Engineer: The target is phosphopantetheine adenylyltransferase, an enzyme of coenzyme A biosynthesis, from the TACK group of archaea. Its sequence is: MTEILSADGTQKECLCTRGVVGGTFSLLHRGHRRLLRFALLCSQELLVGVTSDEYVKERGKSHPVEPYEVRALSVLTFLKTVDPSRPVAIVPIDDEYGPATSDPCADCIFVSEETFPGAVKVNMLRRLRGLPPLKIFAVELVTVEGVRLSSTYLWERLQRKRGSARTE

The starting design is a 70-residue minibinder: DEELKKLLQETMQKLQEHYLAGKVPDDFIKKILKNLIDTAQGGKEVSEEELEEYFKELKDPDKPFKYKFN

Here is the predicted structure of the unmutated complex.
């Protein structure tokens, strides 16, 4: 049940009734938007798991992360600009799996190449619960100047521009 | 549409609250603010001049930030 789609994704038909996608979505960037757009357009309805503030705090991020409410609205706002008629639900998640392991109505999970192993783990847990596996759709990572685009990268780039990273 | 405007306004005010509480660095909050405004404008980038004006309003501890919808 694993399918890998090209980065331009626009040539693939929607195959999903309820798609699932999860992440922190801090400093929403082109990579996040590519993943979210693909997930939305491939799904009759989309469930987005956004990590809770408690989860982020427990993980000990090396940089600030904006509050859950801001991250969730950023995602919702972007998705409404893509297709305002498509049903979207955004929920806080307190682990890396969220509702994907237990939602019997979900049939697809959307990941980046980096998060693909998590989708495999989701399907292992679904099998243990007697649920059908999710179809896995992966989007290629976005790079900037040969470096993977991420919120960590953007934060580190910001620190370097301030010059503080060079002084001790 | 009206629901989205309400959500965006509430989010801007929550962002202001966290910033004024000292929980978010200036450079980071400015980037978040830009992303929110750009998204609200359908992806059209806010000018640096407009962003600075909104940022000055965000910094004002005496009144809730209010985003101006078209």
């Amino acid at each position: 049940m694993t399918e890998i789609l090209s980065a331009d994704g626009t040539q693939k038909e929607c195959l999903c009734t309820r798609g699932v996608v999860g992440g922190t979505f801090s400093l929403l960037h082109r990579g996040h938007r590519r993943l979210l757009r693909f997930a939305l357009l491939c799904s009759q309805e989309l469930l987005v798991g956004v990590t809770s503030d408690e989860y982020v705090k427990e993980r000990g991020k090396s940089h600030p992360v904006e509050p859950y409410e801001v991250r969730a609205l950023s995602v919702l706002t972007f998705l409404k600009t893509v297709d305002p008629s498509r049903p979207v639900a955004i929920v806080p998640i307190d682990d890396e799996y969220g509702p994907a392991t237990s939602d019997p109505c979900a049939d697809c999970i959307f990941v980046s190449e980096e998060t693909f192993p998590g989708a495999v783990k989701v399907n292992m847990l679904r099998r243990l619960r007697g649920l059908p596996p999710l179809k896995i759709f992966a989007v290629e990572l976005v790079t900037v100047e040969g470096v993977r685009l991420s919120s960590t990268y953007l934060w580190e780039r910001l620190q370097r521009k301030r010059g503080s990273a060079r002084t001790e | 549409d009206e629901e989205l405007k309400k959500l965006l306004q509430e989010t801007m005010q929550k962002l202001q609250e966290h910033y004024l509480a000292g929980k978010v660095p200036d450079d980071f909050i400015k980037k978040i603010l830009k992303n929110l405004i750009d998204t609200a404008q359908g992806g059209k980038e806010v000018s640096e001049e407009e962003l600075e004006e909104y940022f000055k309003e965000l910094k004002d501890p005496d009144k809730p930030f209010k985003y101006k919808f078209n």

Which part of the target is the site?

Analyst: It combines a helical surface, made of target E69, V70, L73, S74, L76, T77, F78, K80 and T81, with loop residues L27, L28 and P64 through P67. All structures and binding effects here are computed, and none is measured. Each mutant is made from and compared with the parent sequence, meaning the best design so far, and every edit is in the binder.

Engineer: Does L7I/P25I give better affinity than the starting design has?

Analyst: No, predicted affinity is poorer. L7I brings a side-chain branch closer to the backbone of helix 1, and P25I removes a rigid proline from a loop. Neither the start nor this mutant is placed reliably on the target, so contacts cannot explain the difference. The start remains the parent sequence.

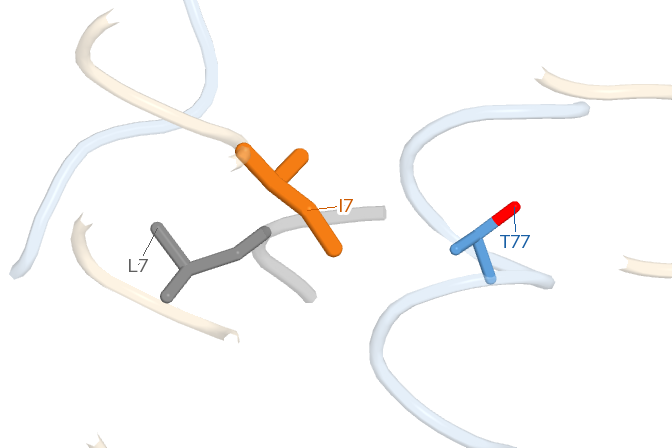
Binder edit L7I is shown near target T77, with the old side chain gray, the new one orange and the target residue blue. Here and below, any dashes link polar atoms that lie close in one sampled model; the discussion ignores those that don't recur across predictions.

Engineer: Does L15M/I32E favor binding or disfavor it?

Analyst: It disfavors it, according to the prediction. Methionine keeps position 15 in helix 1 hydrophobic but more flexible, while glutamate puts a charge in place of an isoleucine in helix 2. Burying that charge could be costly, though that is conjecture while the binding arrangement is uncertain.

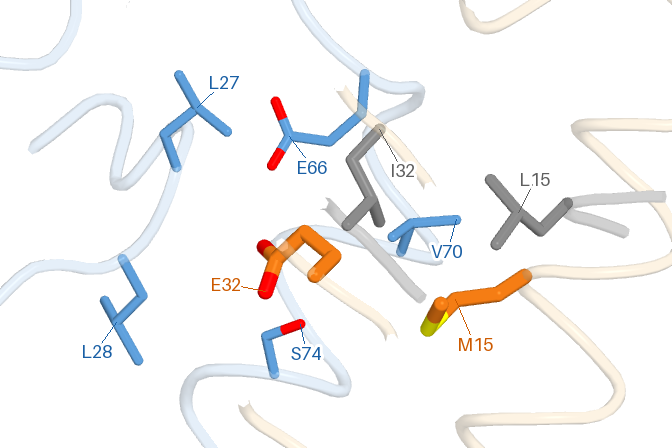
I32E and L15M are shown with target L27, L28, E66, V70 and S74.

Engineer: Is F28H/N35L an upgrade over the parent sequence?

Analyst: No, it is a predicted downgrade. Both edits lie in helix 2 and run in opposite chemical directions: position 28 gets a smaller, polar ring, and position 35 loses an amide that can form hydrogen bonds. There are no dependable contacts to say which matters.

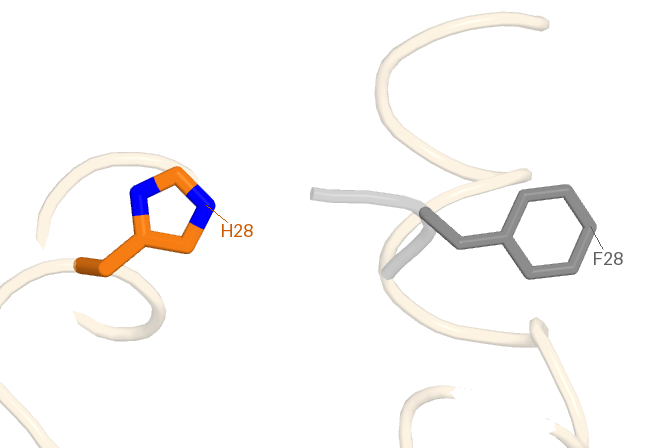
The close-up shows binder edit F28H.

Engineer: My colleague thinks K14N/D27Y binds more poorly than the parent sequence. Is that true?

Analyst: Yes, the prediction agrees with your colleague. Helix 1 trades a long, positive lysine for a short, neutral amide, and helix 2 trades an aspartate for a bulky aromatic. Losing either charge might matter, but the model settles on no interface that would show how.

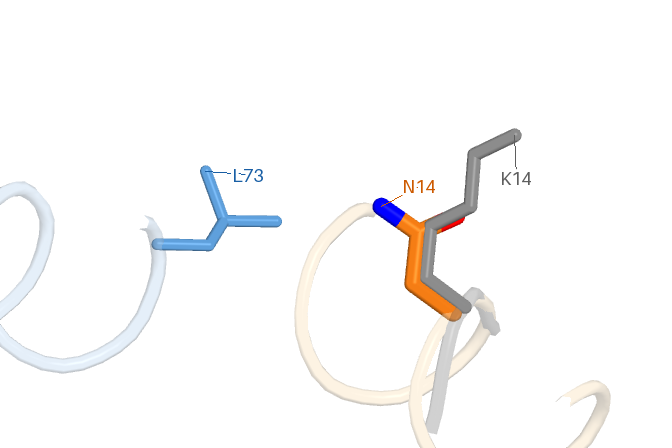
K14N is shown with target L73.

Engineer: What is the effect of L8I/D27E/T39F on binding?

Analyst: Negative, as modelled. L8I in helix 1 preserves size, and D27E in helix 2 preserves charge. T39F, further along helix 2, is the biggest chemical change, from a small hydroxyl-bearing side chain to a large ring, but its effect cannot be separated from the others.

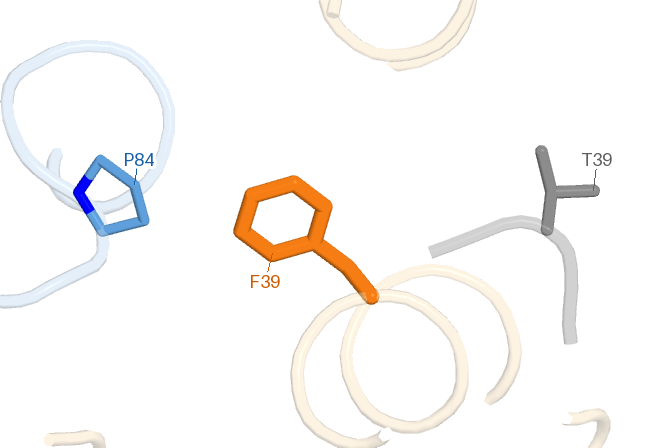
T39F is shown with target P84.

Engineer: Does F28R/N35F give better affinity than the parent sequence has?

Analyst: No, computed affinity is poorer. Helix 2 gains a positive charge at 28 and an aromatic ring at 35, and the mutant has no clear placement. As with F28H/N35L, making 28 more polar while making 35 hydrophobic appears to be an unhelpful combination.

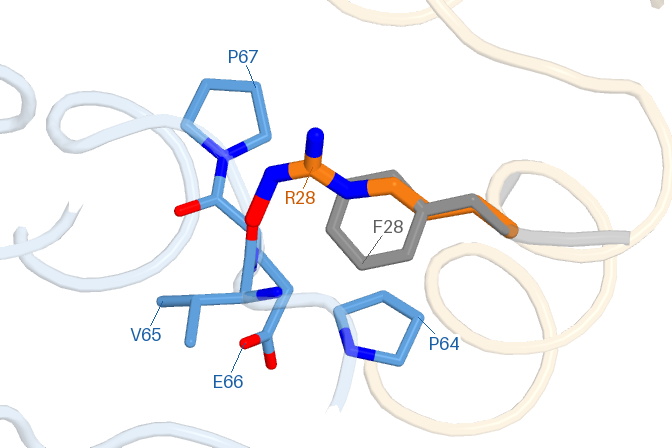
F28R is shown with target P64, V65, E66 and P67.

Engineer: Does L4Y/D27F/F28I favor binding or disfavor it?

Analyst: It is predicted to disfavor it. Aromatic rings arrive early in both helices, at 4 and 27, while position 28 stays hydrophobic but loses its ring. The added nonpolar surface does not give the binder a definite seat on the target.

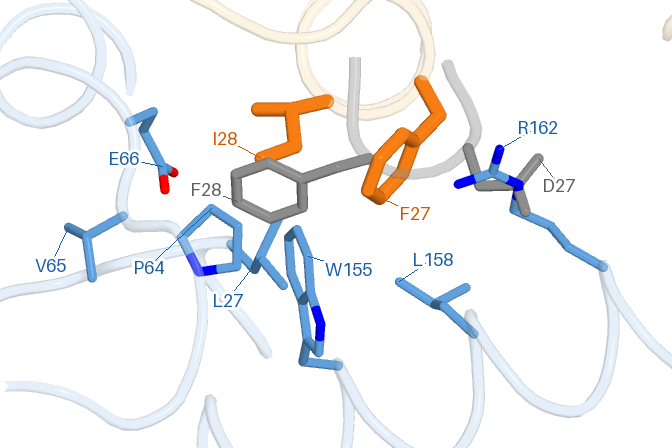
F28I and D27F are shown with target residues including L27, P64, V65 and E66.

Engineer: Is L8I/D26E/T39F an upgrade for binding?

Analyst: No, it is a computed downgrade. It resembles L8I/D27E/T39F, except that the lengthened acidic side chain in helix 2 is at 26. Two losses cast suspicion on the shared L8I/T39F pair, although neither mutant has trustworthy contacts to support that inference.

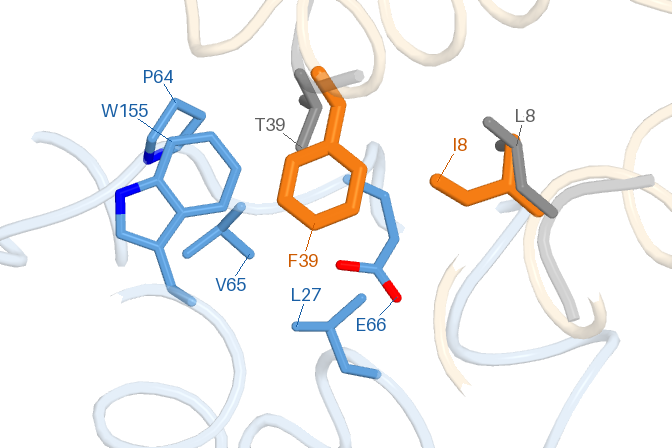
T39F and L8I are shown with target L27, P64, V65, E66 and W155.

Engineer: Is my colleague right that L8I/L15F binds more poorly than the parent sequence?

Analyst: No, predicted binding is comparable, and the parent sequence stays as it is. Both helix 1 positions remain hydrophobic, and the placement remains unresolved. The edits may each be tolerated, or their effects may cancel.

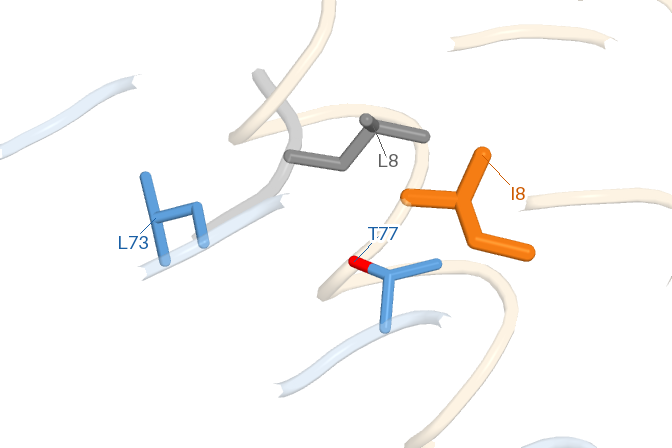
L8I is shown with target L73 and T77.

Engineer: What is the effect of T11W/D27N?

Analyst: Negative, by prediction. Tryptophan greatly enlarges position 11 in the middle of helix 1, and asparagine removes a negative charge near the start of helix 2, where such charges often stabilize a helix. Crowding or a less stable helix is conceivable, but no firm contacts support either.

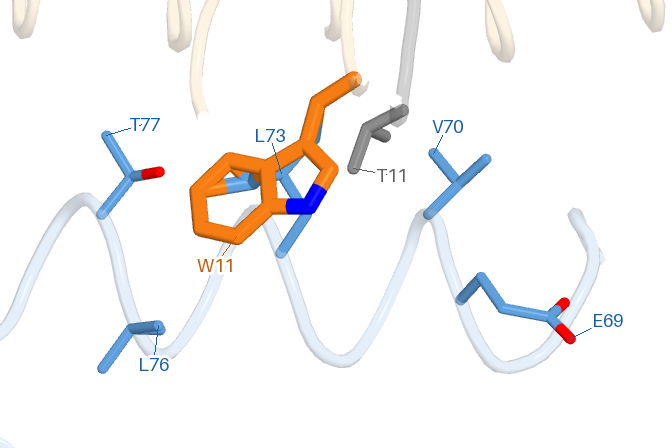
T11W is shown with target E69, V70, L73, L76 and T77.

Engineer: Does L7F/T11Q improve on the affinity of the parent sequence?

Analyst: No, affinity is expected to be poorer. These positions are one turn apart on the same face of helix 1, and both side chains grow. That face may not suit the extra bulk, though how it meets the target is undetermined in this mutant.

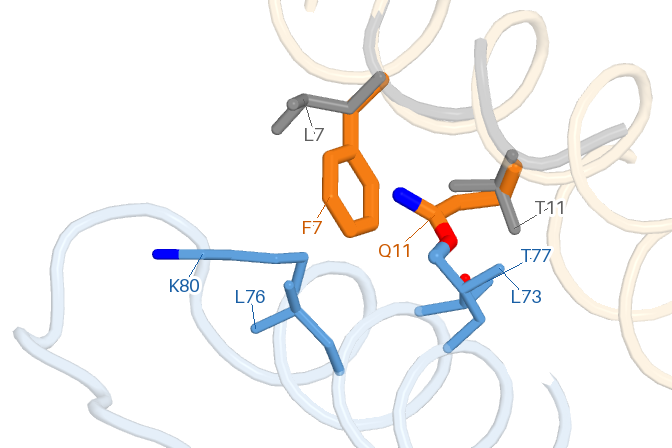
L7F and T11Q are shown with target L73, L76, T77 and K80.

Engineer: And does L7F/T11Q/F28S favor binding or disfavor it?

Analyst: It disfavors it in the model. Alongside the same helix 1 edits, position 28 in helix 2 shrinks from a large ring to a small, polar serine. Since L7F/T11Q already falls below the parent sequence, this says little about serine itself.

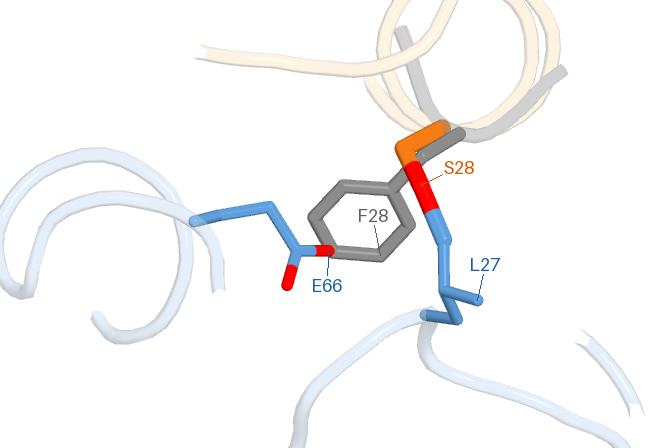
F28S is shown with target L27 and E66.

Engineer: Is L15R/D27N/L36F an upgrade over the parent sequence?

Analyst: No, the prediction makes it a downgrade. Arginine puts a charge at a hydrophobic position in helix 1, while helix 2 loses a charge at 27 and gains a larger hydrophobic group at 36. With no settled complex, the cause stays open.

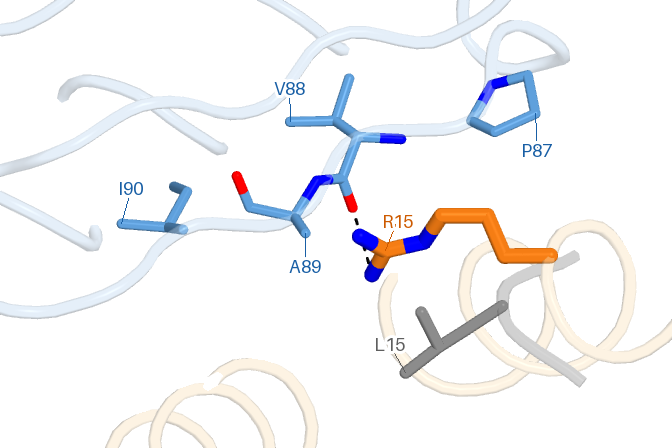
L15R is shown with target P87, V88, A89 and I90.

Engineer: My colleague expects L4Q/F28N/N35L to bind more poorly than the parent sequence. Does it?

Analyst: Yes, that is the computed result. Amides replace hydrophobic side chains at 4 in helix 1 and 28 in helix 2, and the reverse happens at 35. Contacts offer no explanation, but replacing binder F28 and N35 together again accompanies a loss.

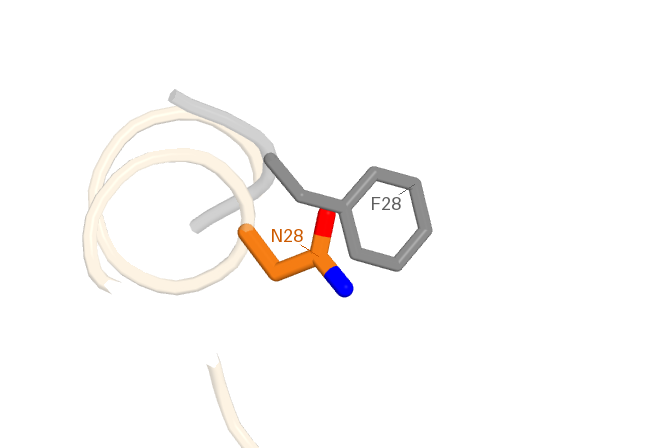
The close-up shows binder edit F28N.

Engineer: How does L7F/F28S affect binding?

Analyst: Negatively, in the prediction. Helix 1 gains a ring and helix 2 loses one, with no convincing fit to the target. Binder T11 is retained, so these two edits do not need T11Q to fall short. All three mutants containing L7F lose, but none carries it alone.

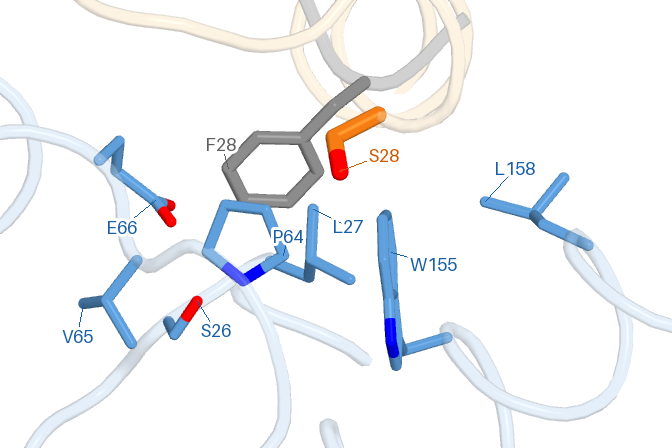
F28S is shown with target residues including S26, L27, P64, V65 and E66.

Engineer: Does D26E/L36H give better affinity than the parent sequence has?

Analyst: Yes, predicted affinity is better, and this mutant becomes the parent sequence. Unlike the start, it takes up a well-defined position on the target. Both edits are in helix 2, where H36 rests against target S74 and E26 makes no lasting contact with the target.

A plausible reading is that a polar histidine suits the serine hydroxyl better than leucine does. However, glutamate generally favors a helix more than aspartate, so D26E could contribute without touching the target.

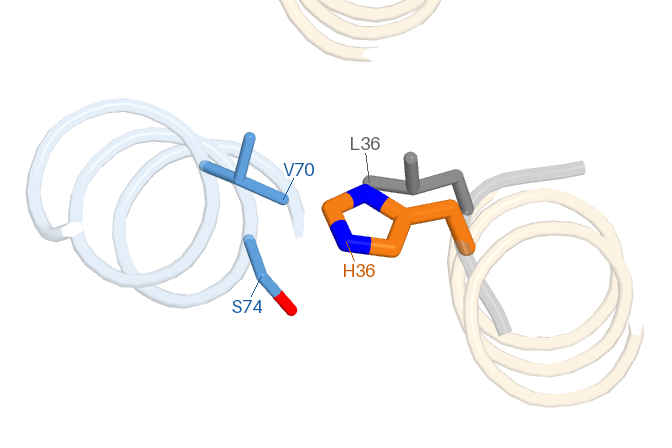
L36H is shown with target V70 and S74.

Engineer: Does L4Y/L7Y/K31L favor binding or disfavor it?

Analyst: It strongly disfavors it, as predicted, and the parent sequence is kept. Before the edits, helix 1 sets L4 against target T81 and L7 against target L76, T77 and K80, while K31 in helix 2 only grazes target L27. Afterward, the binder can no longer be placed with confidence. The tyrosines may be too large or too polar for the spaces the leucines fill, though K31L could share the blame.

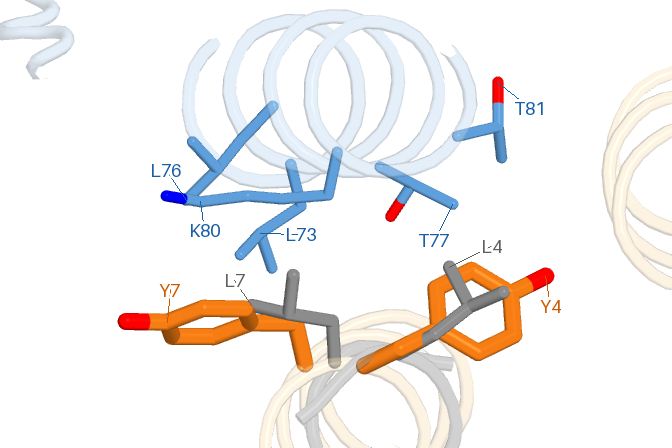
L7Y and L4Y are shown with target L73, L76, T77, K80 and T81.

Engineer: Is E3L/L15V/H36N an upgrade for binding?

Analyst: Yes, it is a large predicted upgrade, and all three edits join D26E in the parent sequence. In helix 1, E3 forms a salt bridge with target K80, whereas L3 lies against that lysine, whose long carbon chain can support hydrophobic contact. V15 keeps the contact that L15 has with target V70, using a smaller side chain. In helix 2, N36 forms a hydrogen bond to target S74, where histidine simply packs.

Unedited residues gain contacts too: binder L4 with target K80, and binder T39 with target T77. Smaller side chains at 15 and 36 may let the helices settle more snugly, but no single edit can take the credit.

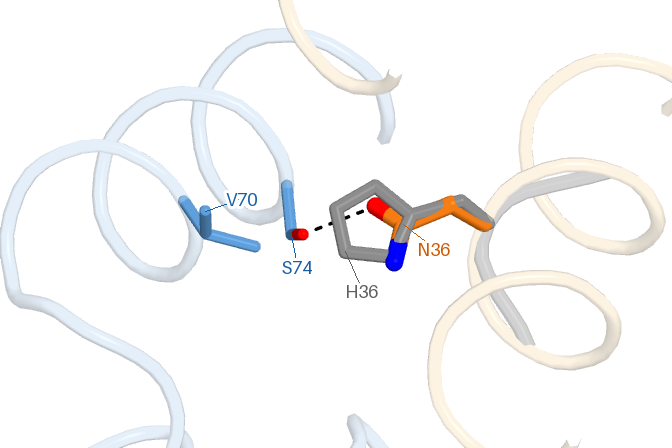
H36N is shown with target V70 and S74.

Engineer: Is it true, as my colleague thinks, that L8I/N36L/T39F binds more poorly than the parent sequence?

Analyst: Yes, predicted binding is far poorer, and the edits are dropped. In the parent sequence, N36 has its hydrogen bond to target S74, T39 nestles against target T77 and F78, and L8 has no consistent target contact. The mutant loses its defined placement altogether. Leucine's side chain cannot make that hydrogen bond, and phenylalanine may crowd the space threonine occupies. Both inferences fit the other mutants at 36 and 39, but neither is isolated.

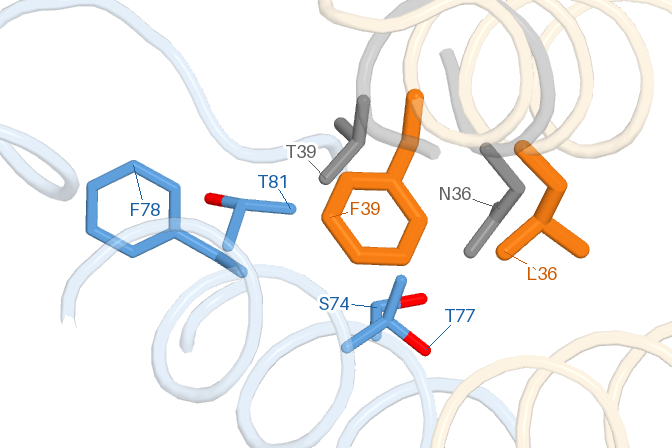
T39F and N36L are shown with target S74, T77, F78 and T81.

Engineer: Which design is best overall?

Analyst: The one that differs from the start by E3L/L15V/D26E/L36N. It is predicted to bind far better than the start, with a confidently modelled interface. Its sequence is: DELLKKLLQETMQKVQEHYLAGKVPEDFIKKILKNNIDTAQGGKEVSEEELEEYFKELKDPDKPFKYKFN

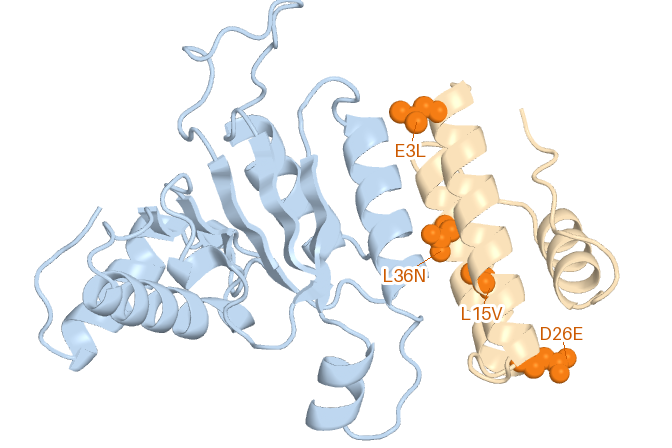
The whole final complex is shown with the target pale blue, the binder pale orange and the side chains that differ from the start as orange spheres.

Engineer: What does this target want from a binder?

Analyst: The predictions favor two helices that combine compact hydrophobic side chains with well-placed polar ones. In helix 1, leucines at 3, 4 and 7 together cover target L76, K80 and T81, while T11 meets target L73 and V15 meets target V70. Target E69 takes a salt bridge from binder K14 and a hydrogen bond from binder H18, and target P67 is met by binder H18 and the loop residue V24.

In helix 2, they favor keeping the aromatic F28 against target L27 and P64 through E66, with K31 beside target L27 and I32 beside target E66. Small polar residues follow: N35 donates or accepts a hydrogen bond at the backbone of target L28, N36 bonds to target S74, and T39 fits against target T77 and F78.

The choices to avoid, going by the predictions, are aromatic bulk at binder positions 4, 7, 11 and 39, hydrophobic residues at 35 and 36, charges at 15 and 32, and the loss of K14 or F28. Every mutant combines edits, so these preferences are inferred from the outcomes and the modelled interface together.